Mutating a nanobody against CheW

This site on the bacterial chemotaxis protein CheW asks a binder to cover hydrophobic side chains spread across helix, strand and loop, while accommodating the glutamates and amides beside them. All structures and binding outcomes here were computed, not measured.

The target sequence: MSVKERLNNDLLEDEYEEDEDTQEDKFLTFVLNREEYGIEIRHVTEIIGIQNITEVPDMPHYIKGVINLRGKVIPVMDVRLRFGVAERDYDDRTCIIVINIEEQSVGMIVDRVSEVLDIPKSEVAPPPKVKKGESSRFIKGMGKVGERVKILLNEYQLLFDFNKGED

The starting nanobody: EVQLVESGGGLVQPGGSLTLSCAASGFTFSNYIMAWYRQAPGKKRELVAFIFKSGLAVYMDSVKGRFTISRDNAKNSVYLQMNSLRAEDTAVYYCAAIERPYLPASWGQGTLVTVSS

A model of the two together, with the target as the first chain:
Amino acid sequence: MSVKERLNNDLLEDEYEEDEDTQEDKFLTFVLNREEYGIEIRHVTEIIGIQNITEVPDMPHYIKGVINLRGKVIPVMDVRLRFGVAERDYDDRTCIIVINIEEQSVGMIVDRVSEVLDIPKSEVAPPPKVKKGESSRFIKGMGKVGERVKILLNEYQLLFDFNKGED
Amino acid sequence: EVQLVESGGGLVQPGGSLTLSCAASGFTFSNYIMAWYRQAPGKKRELVAFIFKSGLAVYMDSVKGRFTISRDNAKNSVYLQMNSLRAEDTAVYYCAAIERPYLPASWGQGTLVTVSS
């Protein structure tokens, strides 16, 4: 079973029960530019491989366009570009993480997905006070998992904290 | 045509309070995400807070606990209550209407807030 298939099965199981208590402190982890990130799994509806993207005019540069997902037109964001990091060619590990917040669906293009992890609030430290690069404004915390650290993102800031002056 | 008109800006001392208002017209207000942005001299425009159609409000860390965003769908208005103001809050504040988060927002003309002794 591929990583995508396993993670999608986990998502289906959670959706079937829809138990908010079991989704608390659960994060989908993924890789971008050799660093590991996490987003809350409650907002994730599915994970798919890269698809043909239809470019749409008058969108921010980090919005690559739209995809057709089972009849729904969903915009896709290149997270590297959102962070101000150099774009890379997509390959068979490149994934689109589909998230839904307040009836707004967006696909996040990432280098690859990893796993779903429990990261209790007690293992989450505040973001570093010294911030680097454009991605730092999207960081809500640093999750400790064993000896490794996952950069936890604020999905609301990713969707709504965009520089309108550059459009 | 979408129109957003901000008001309530002015000169205030540090530690003071102001309430900003934004009157909206030309669209179905209750279907939009509403937001406040600000732009200090020489800086990029930055998000301050936004409020979903449902009334759920989200705040940037720099203002959390000091600012409150609210909306009144009957009056087509969004508000920003600003408390414990600091010099760093000095900026032109803009009301924004957002149909979808990845599309261009509609903007007001802004209202100036100056926090100075």

Numbering is sequential along each chain, not by an antibody scheme. Mutated residues belong to the binder, and their contact partners to CheW.

Round 1 made L56K in CDR2, where leucine only grazed CheW E102 and Y156. The variant's predicted affinity was higher than that of the starting design, and it became the current lead. Lysine lay against both residues and hydrogen-bonded to Y156, suggesting that a long chain with a polar tip suited this acidic spot.

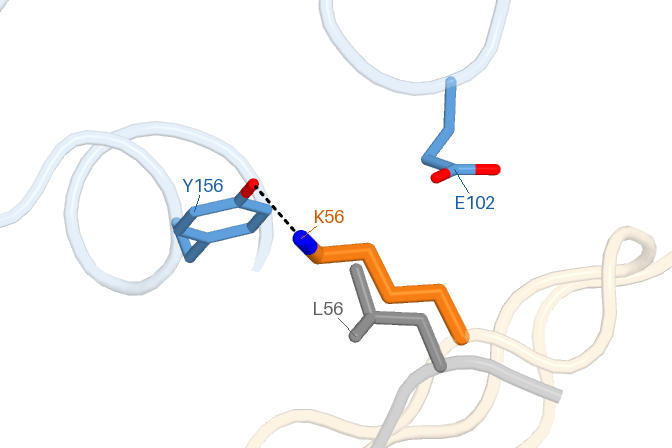
L56K beside CheW E102 and Y156, with the old side chain gray, the new one orange and target residues blue. Each close-up shows one of several predicted models, with close polar atoms joined by dashes; the text goes by what most predictions agree on, which may be fewer bonds.

Round 2 tried F52I, replacing a CDR2 ring that rested on CheW E102, Y156 and F160. The mutation was predicted to render the binder far less potent at binding than the current lead. No reliable pose emerged, but branched isoleucine probably could not replace a flat ring against two aromatics.

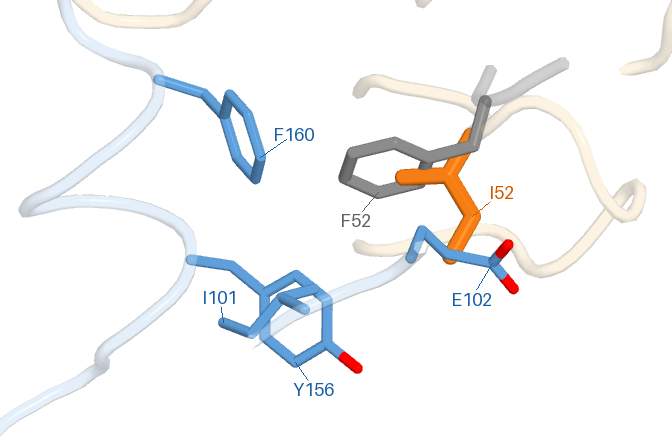
F52I with CheW I101, E102, Y156 and F160.

Round 3 combined F50N, F52Y and L103V. Both phenylalanines touched CheW Y156 and F160, F52 also met E102, and L103 brushed F162. Placed in the current lead, the set shifted predicted binding very unfavorably. The complex could not be modelled with confidence; added polarity at the aromatic contact was a plausible cause, though no mutation was isolated.

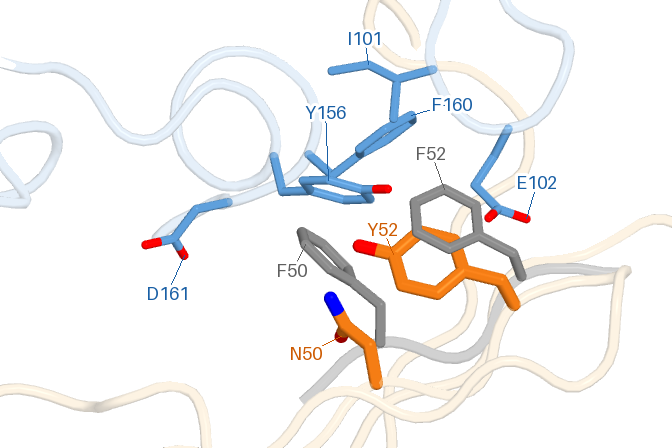
F52Y and F50N with CheW E102, Y156, F160 and D161.

Round 4 grouped F52Y with R100N and Y102F in CDR3. F52 lay on CheW E102, Y156 and F160, R100 skimmed Q104, and Y102 touched M59 and P75. The predicted affinity trailed that of the current lead by far. Again there was no trustworthy pose, and the recurrence of F52Y cast suspicion on its added hydroxyl.

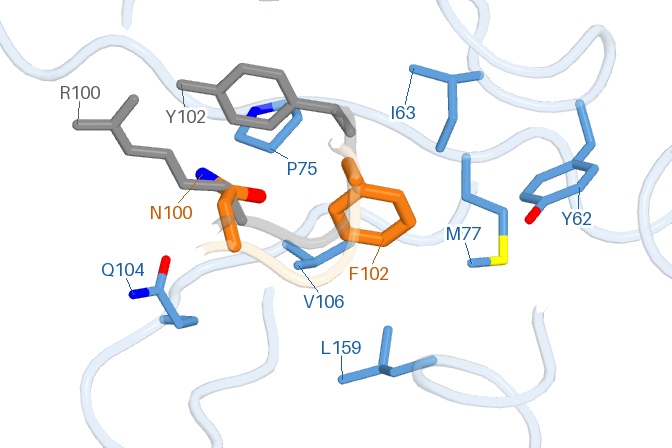
Y102F and R100N with CheW residues including Y62, P75 and Q104.

Round 5 made K56H, exchanging the lysine that contacted CheW E102 and hydrogen-bonded to Y156. The variant's modelled affinity seemed about the same as that of the current lead, so lysine stayed. Histidine touched both residues and bonded to E102 instead, apparently trading one polar contact for another.

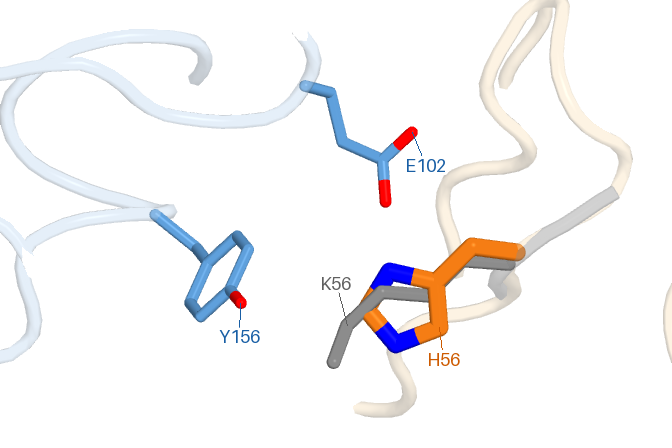
K56H beside CheW E102 and Y156.

Round 6 tested Y102F alone, at the tyrosine lying on CheW M59 and P75. It was predicted to make the binder more potent at binding, and was carried forward. Phenylalanine settled among CheW P60, Y62, I63, P75, V106 and L159, probably because a ring without a hydroxyl was easier to bury. This pointed to the other mutations as the trouble in round 4.

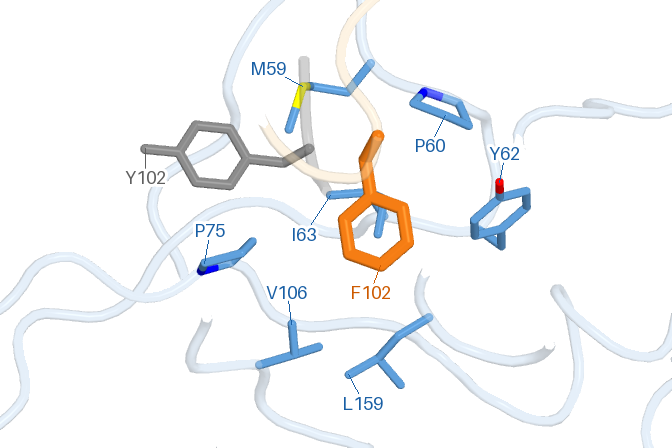
Y102F among CheW M59, P60, Y62, I63, P75, V106 and L159.

Round 7 tried I98A, shortening a CDR3 side chain that touched CheW F162. It left predicted binding about where it was, and was not kept. Alanine still reached F162, so the extra bulk appeared dispensable.

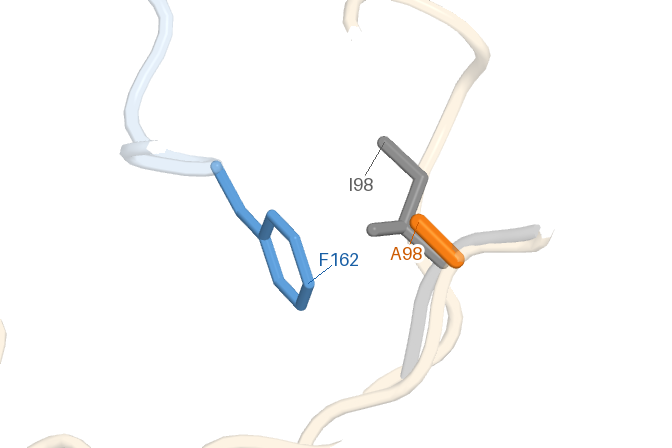
I98A beside CheW F162.

Round 8 combined A96M, P104Y and A105D in CDR3. Both alanines touched CheW F162, while the proline barely reached D58. The computed affinity trailed that of the current lead. Methionine and aspartate still met F162, tyrosine found no lasting partner, and binder F102 lost CheW P60 and P75. A charge against a ring, or a loop deprived of its proline, may have been responsible.

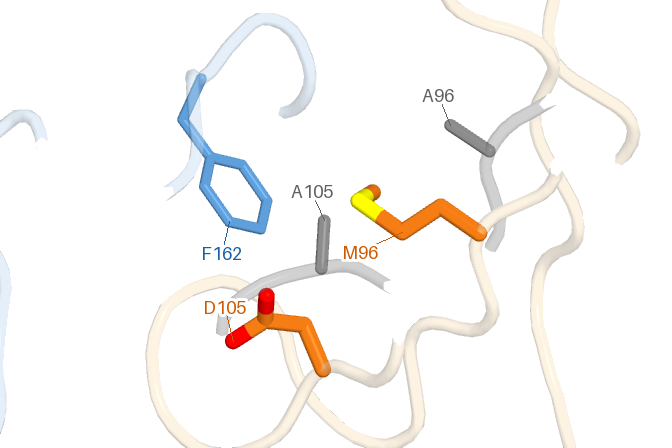
A105D and A96M beside CheW F162.

Round 9 brought together I98A, R100N and P101V. I98 touched CheW F162, R100 grazed Q104, and P101 rested on Q104 and F160. The variant's predicted affinity was far higher than that of the current lead, and all three mutations were kept.

The pose shifted. N100 touched CheW P75 and hydrogen-bonded to the backbone of S105, while V101 met F160 and F162 and bonded through its own backbone to Q104. A98 had no steady contact, and binder L47 and F50 now lay against CheW F162. Replacing proline frees a backbone NH and relaxes a loop, which, with the shorter asparagine, may have fitted CDR3 to the target's strand. Since I98A alone had been neutral, the other two were the likelier contributors, though they were not separated.

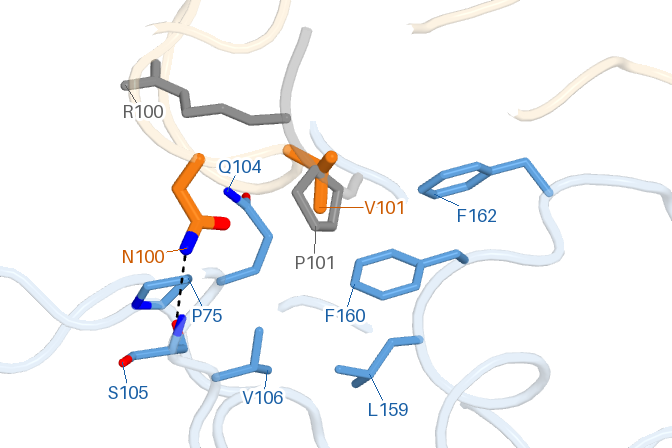
P101V and R100N with CheW residues including P75, Q104, S105, F160 and F162.

Round 10 made L103G, removing a CDR3 side chain that leaned on CheW P75. The mutation was predicted to leave the binder far less potent at binding. Glycine held no stable contact, and the pose moved, taking binder L47 and F50 off CheW F162. Leucine probably both covered P75 and steadied the loop.

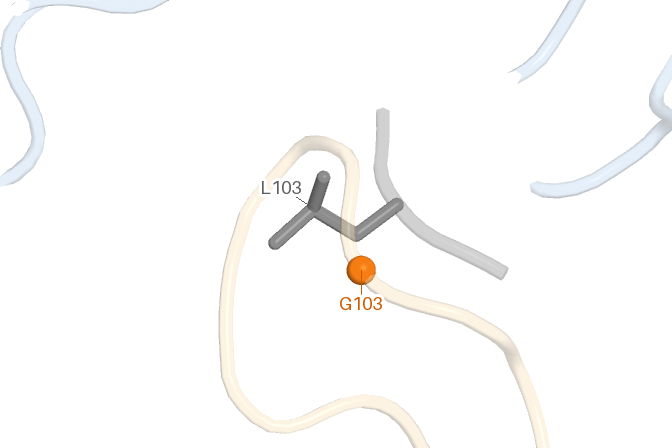
L103G, with the old binder laid onto the new pose.

Round 11 tried Y59G in CDR2, where tyrosine scarcely touched CheW N163. Placed in the current lead, it shifted computed binding very unfavorably. Glycine had no steady partner, and the binder again changed position. So faint a contact did not explain the loss; the tyrosine may have supported the nanobody's own structure.

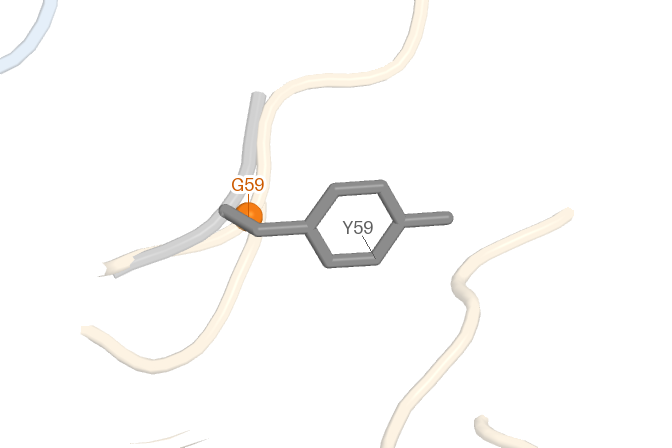
Y59G, with the old binder superimposed on the new pose.

Round 12 restored three starting residues through K56L, N100R and F102Y. K56 touched CheW E102 and Y156, N100 engaged P75 and S105, and F102 sat among Y62, I63, P75, M77, V106 and F162. The predicted affinity fell far short of the current lead's. In a shifted pose, leucine kept both partners, but arginine only skimmed Q104 and tyrosine returned to M59 and P75. Losing the backbone bond and the buried ring together was the likely cost.

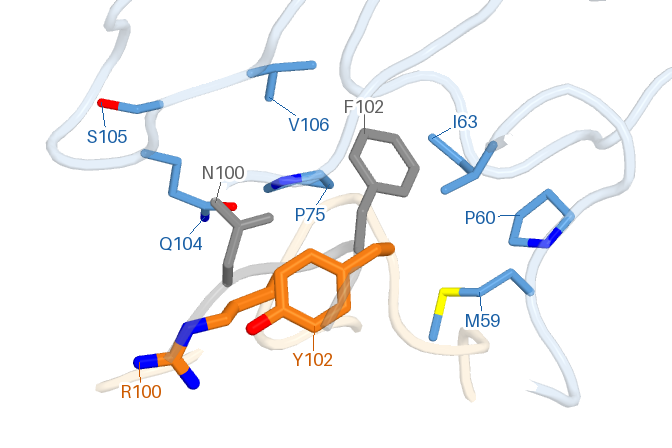
F102Y and N100R with CheW residues including M59, P75, Q104 and S105.

Round 13 made K53R, at a CDR2 lysine that formed a salt bridge with CheW E103. The variant's modelled affinity was far lower than that of the current lead. Arginine kept the charge but made no lasting contact, and the pose shifted. Its broader head group perhaps did not fit the geometry of the bridge.

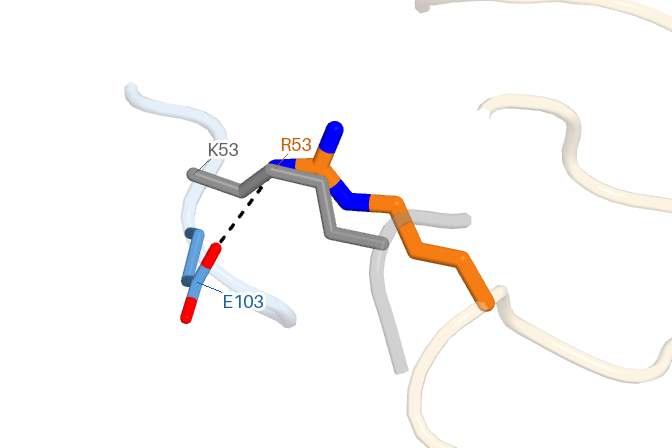
K53R beside CheW E103.

Round 14 tested F50R, at the CDR2 ring lying against CheW F160 and F162. It was predicted to render the binder far less potent at binding. Arginine hardly reached either ring, and binder F52 lost CheW Q104 and Y156. A charge in this nonpolar contact seemingly disturbed its neighbors too.

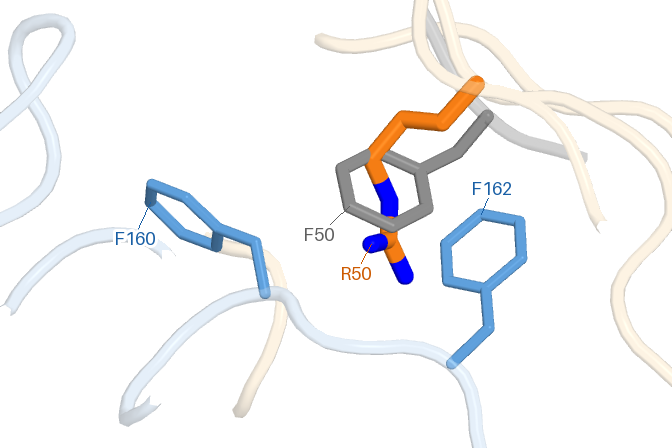
F50R beside CheW F160 and F162.

Round 15 combined N100P, F102R and L103H. N100 bonded to CheW S105, F102 filled the hydrophobic cluster around I63 and V106, and all three touched P75. The set shifted predicted binding very unfavorably. In a different pose, proline met CheW Q104, V106, L159 and F160, arginine met M59, and histidine met P60 and F162. The lost hydrogen bond and the cost of burying a charge were both plausible causes.

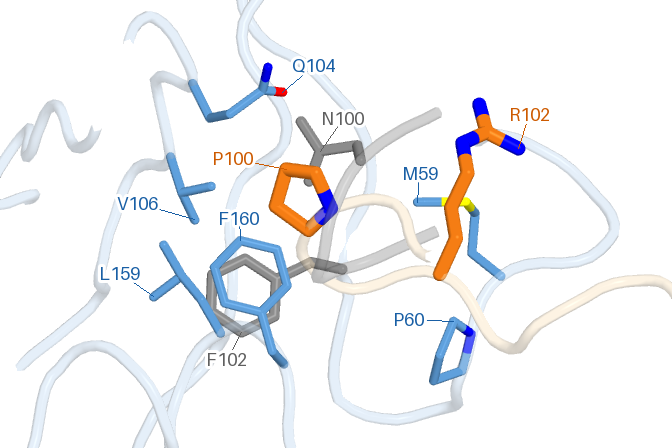
F102R and N100P near CheW M59, Q104, V106 and F160, with the old binder laid onto the new pose.

Round 16 tried F102W, enlarging the ring held by CheW Y62, I63, P75, M77, V106 and F162. The computed affinity trailed that of the current lead. Tryptophan gained P60 but lost M77 and V106, and binder L103 came off P75. The indole was probably too large to seat as well.

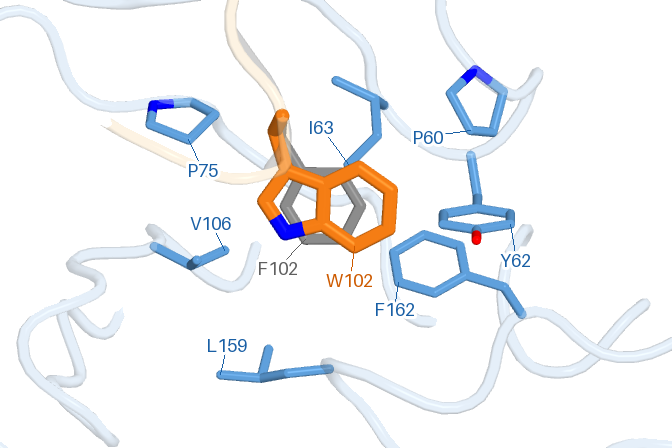
F102W among CheW P60, Y62, I63, P75, V106, L159 and F162.

The best design came from round 9 and carried L56K, I98A, R100N, P101V and Y102F. It was predicted to bind far better than the starting nanobody, with a confidently modelled interface.

Its sequence: EVQLVESGGGLVQPGGSLTLSCAASGFTFSNYIMAWYRQAPGKKRELVAFIFKSGKAVYMDSVKGRFTISRDNAKNSVYLQMNSLRAEDTAVYYCAAAENVFLPASWGQGTLVTVSS

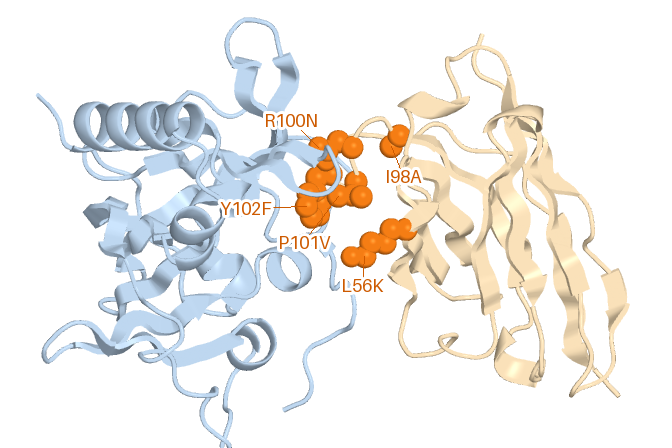
The final complex, with CheW pale blue, the nanobody pale orange and side chains that differ from the start as orange spheres.

The predictions favored two hydrophobic anchors on the binder. In CDR3, F102 occupied the cluster around CheW I63, P75 and V106, supported by L103. In CDR2, F50 and F52 together covered CheW Y156, F160 and F162. Around these, the models preferred well-placed polar contacts: N100 and the backbone of V101 bonding to the target's strand, lysine at 53 pairing with CheW E103, and lysine or histidine at 56. Bulk at 98 appeared optional. The predictions disfavored tyrosine or tryptophan at 102, arginine at 50 or 53, isoleucine at 52, and glycine at 103 or even at 59, where direct contact was slight.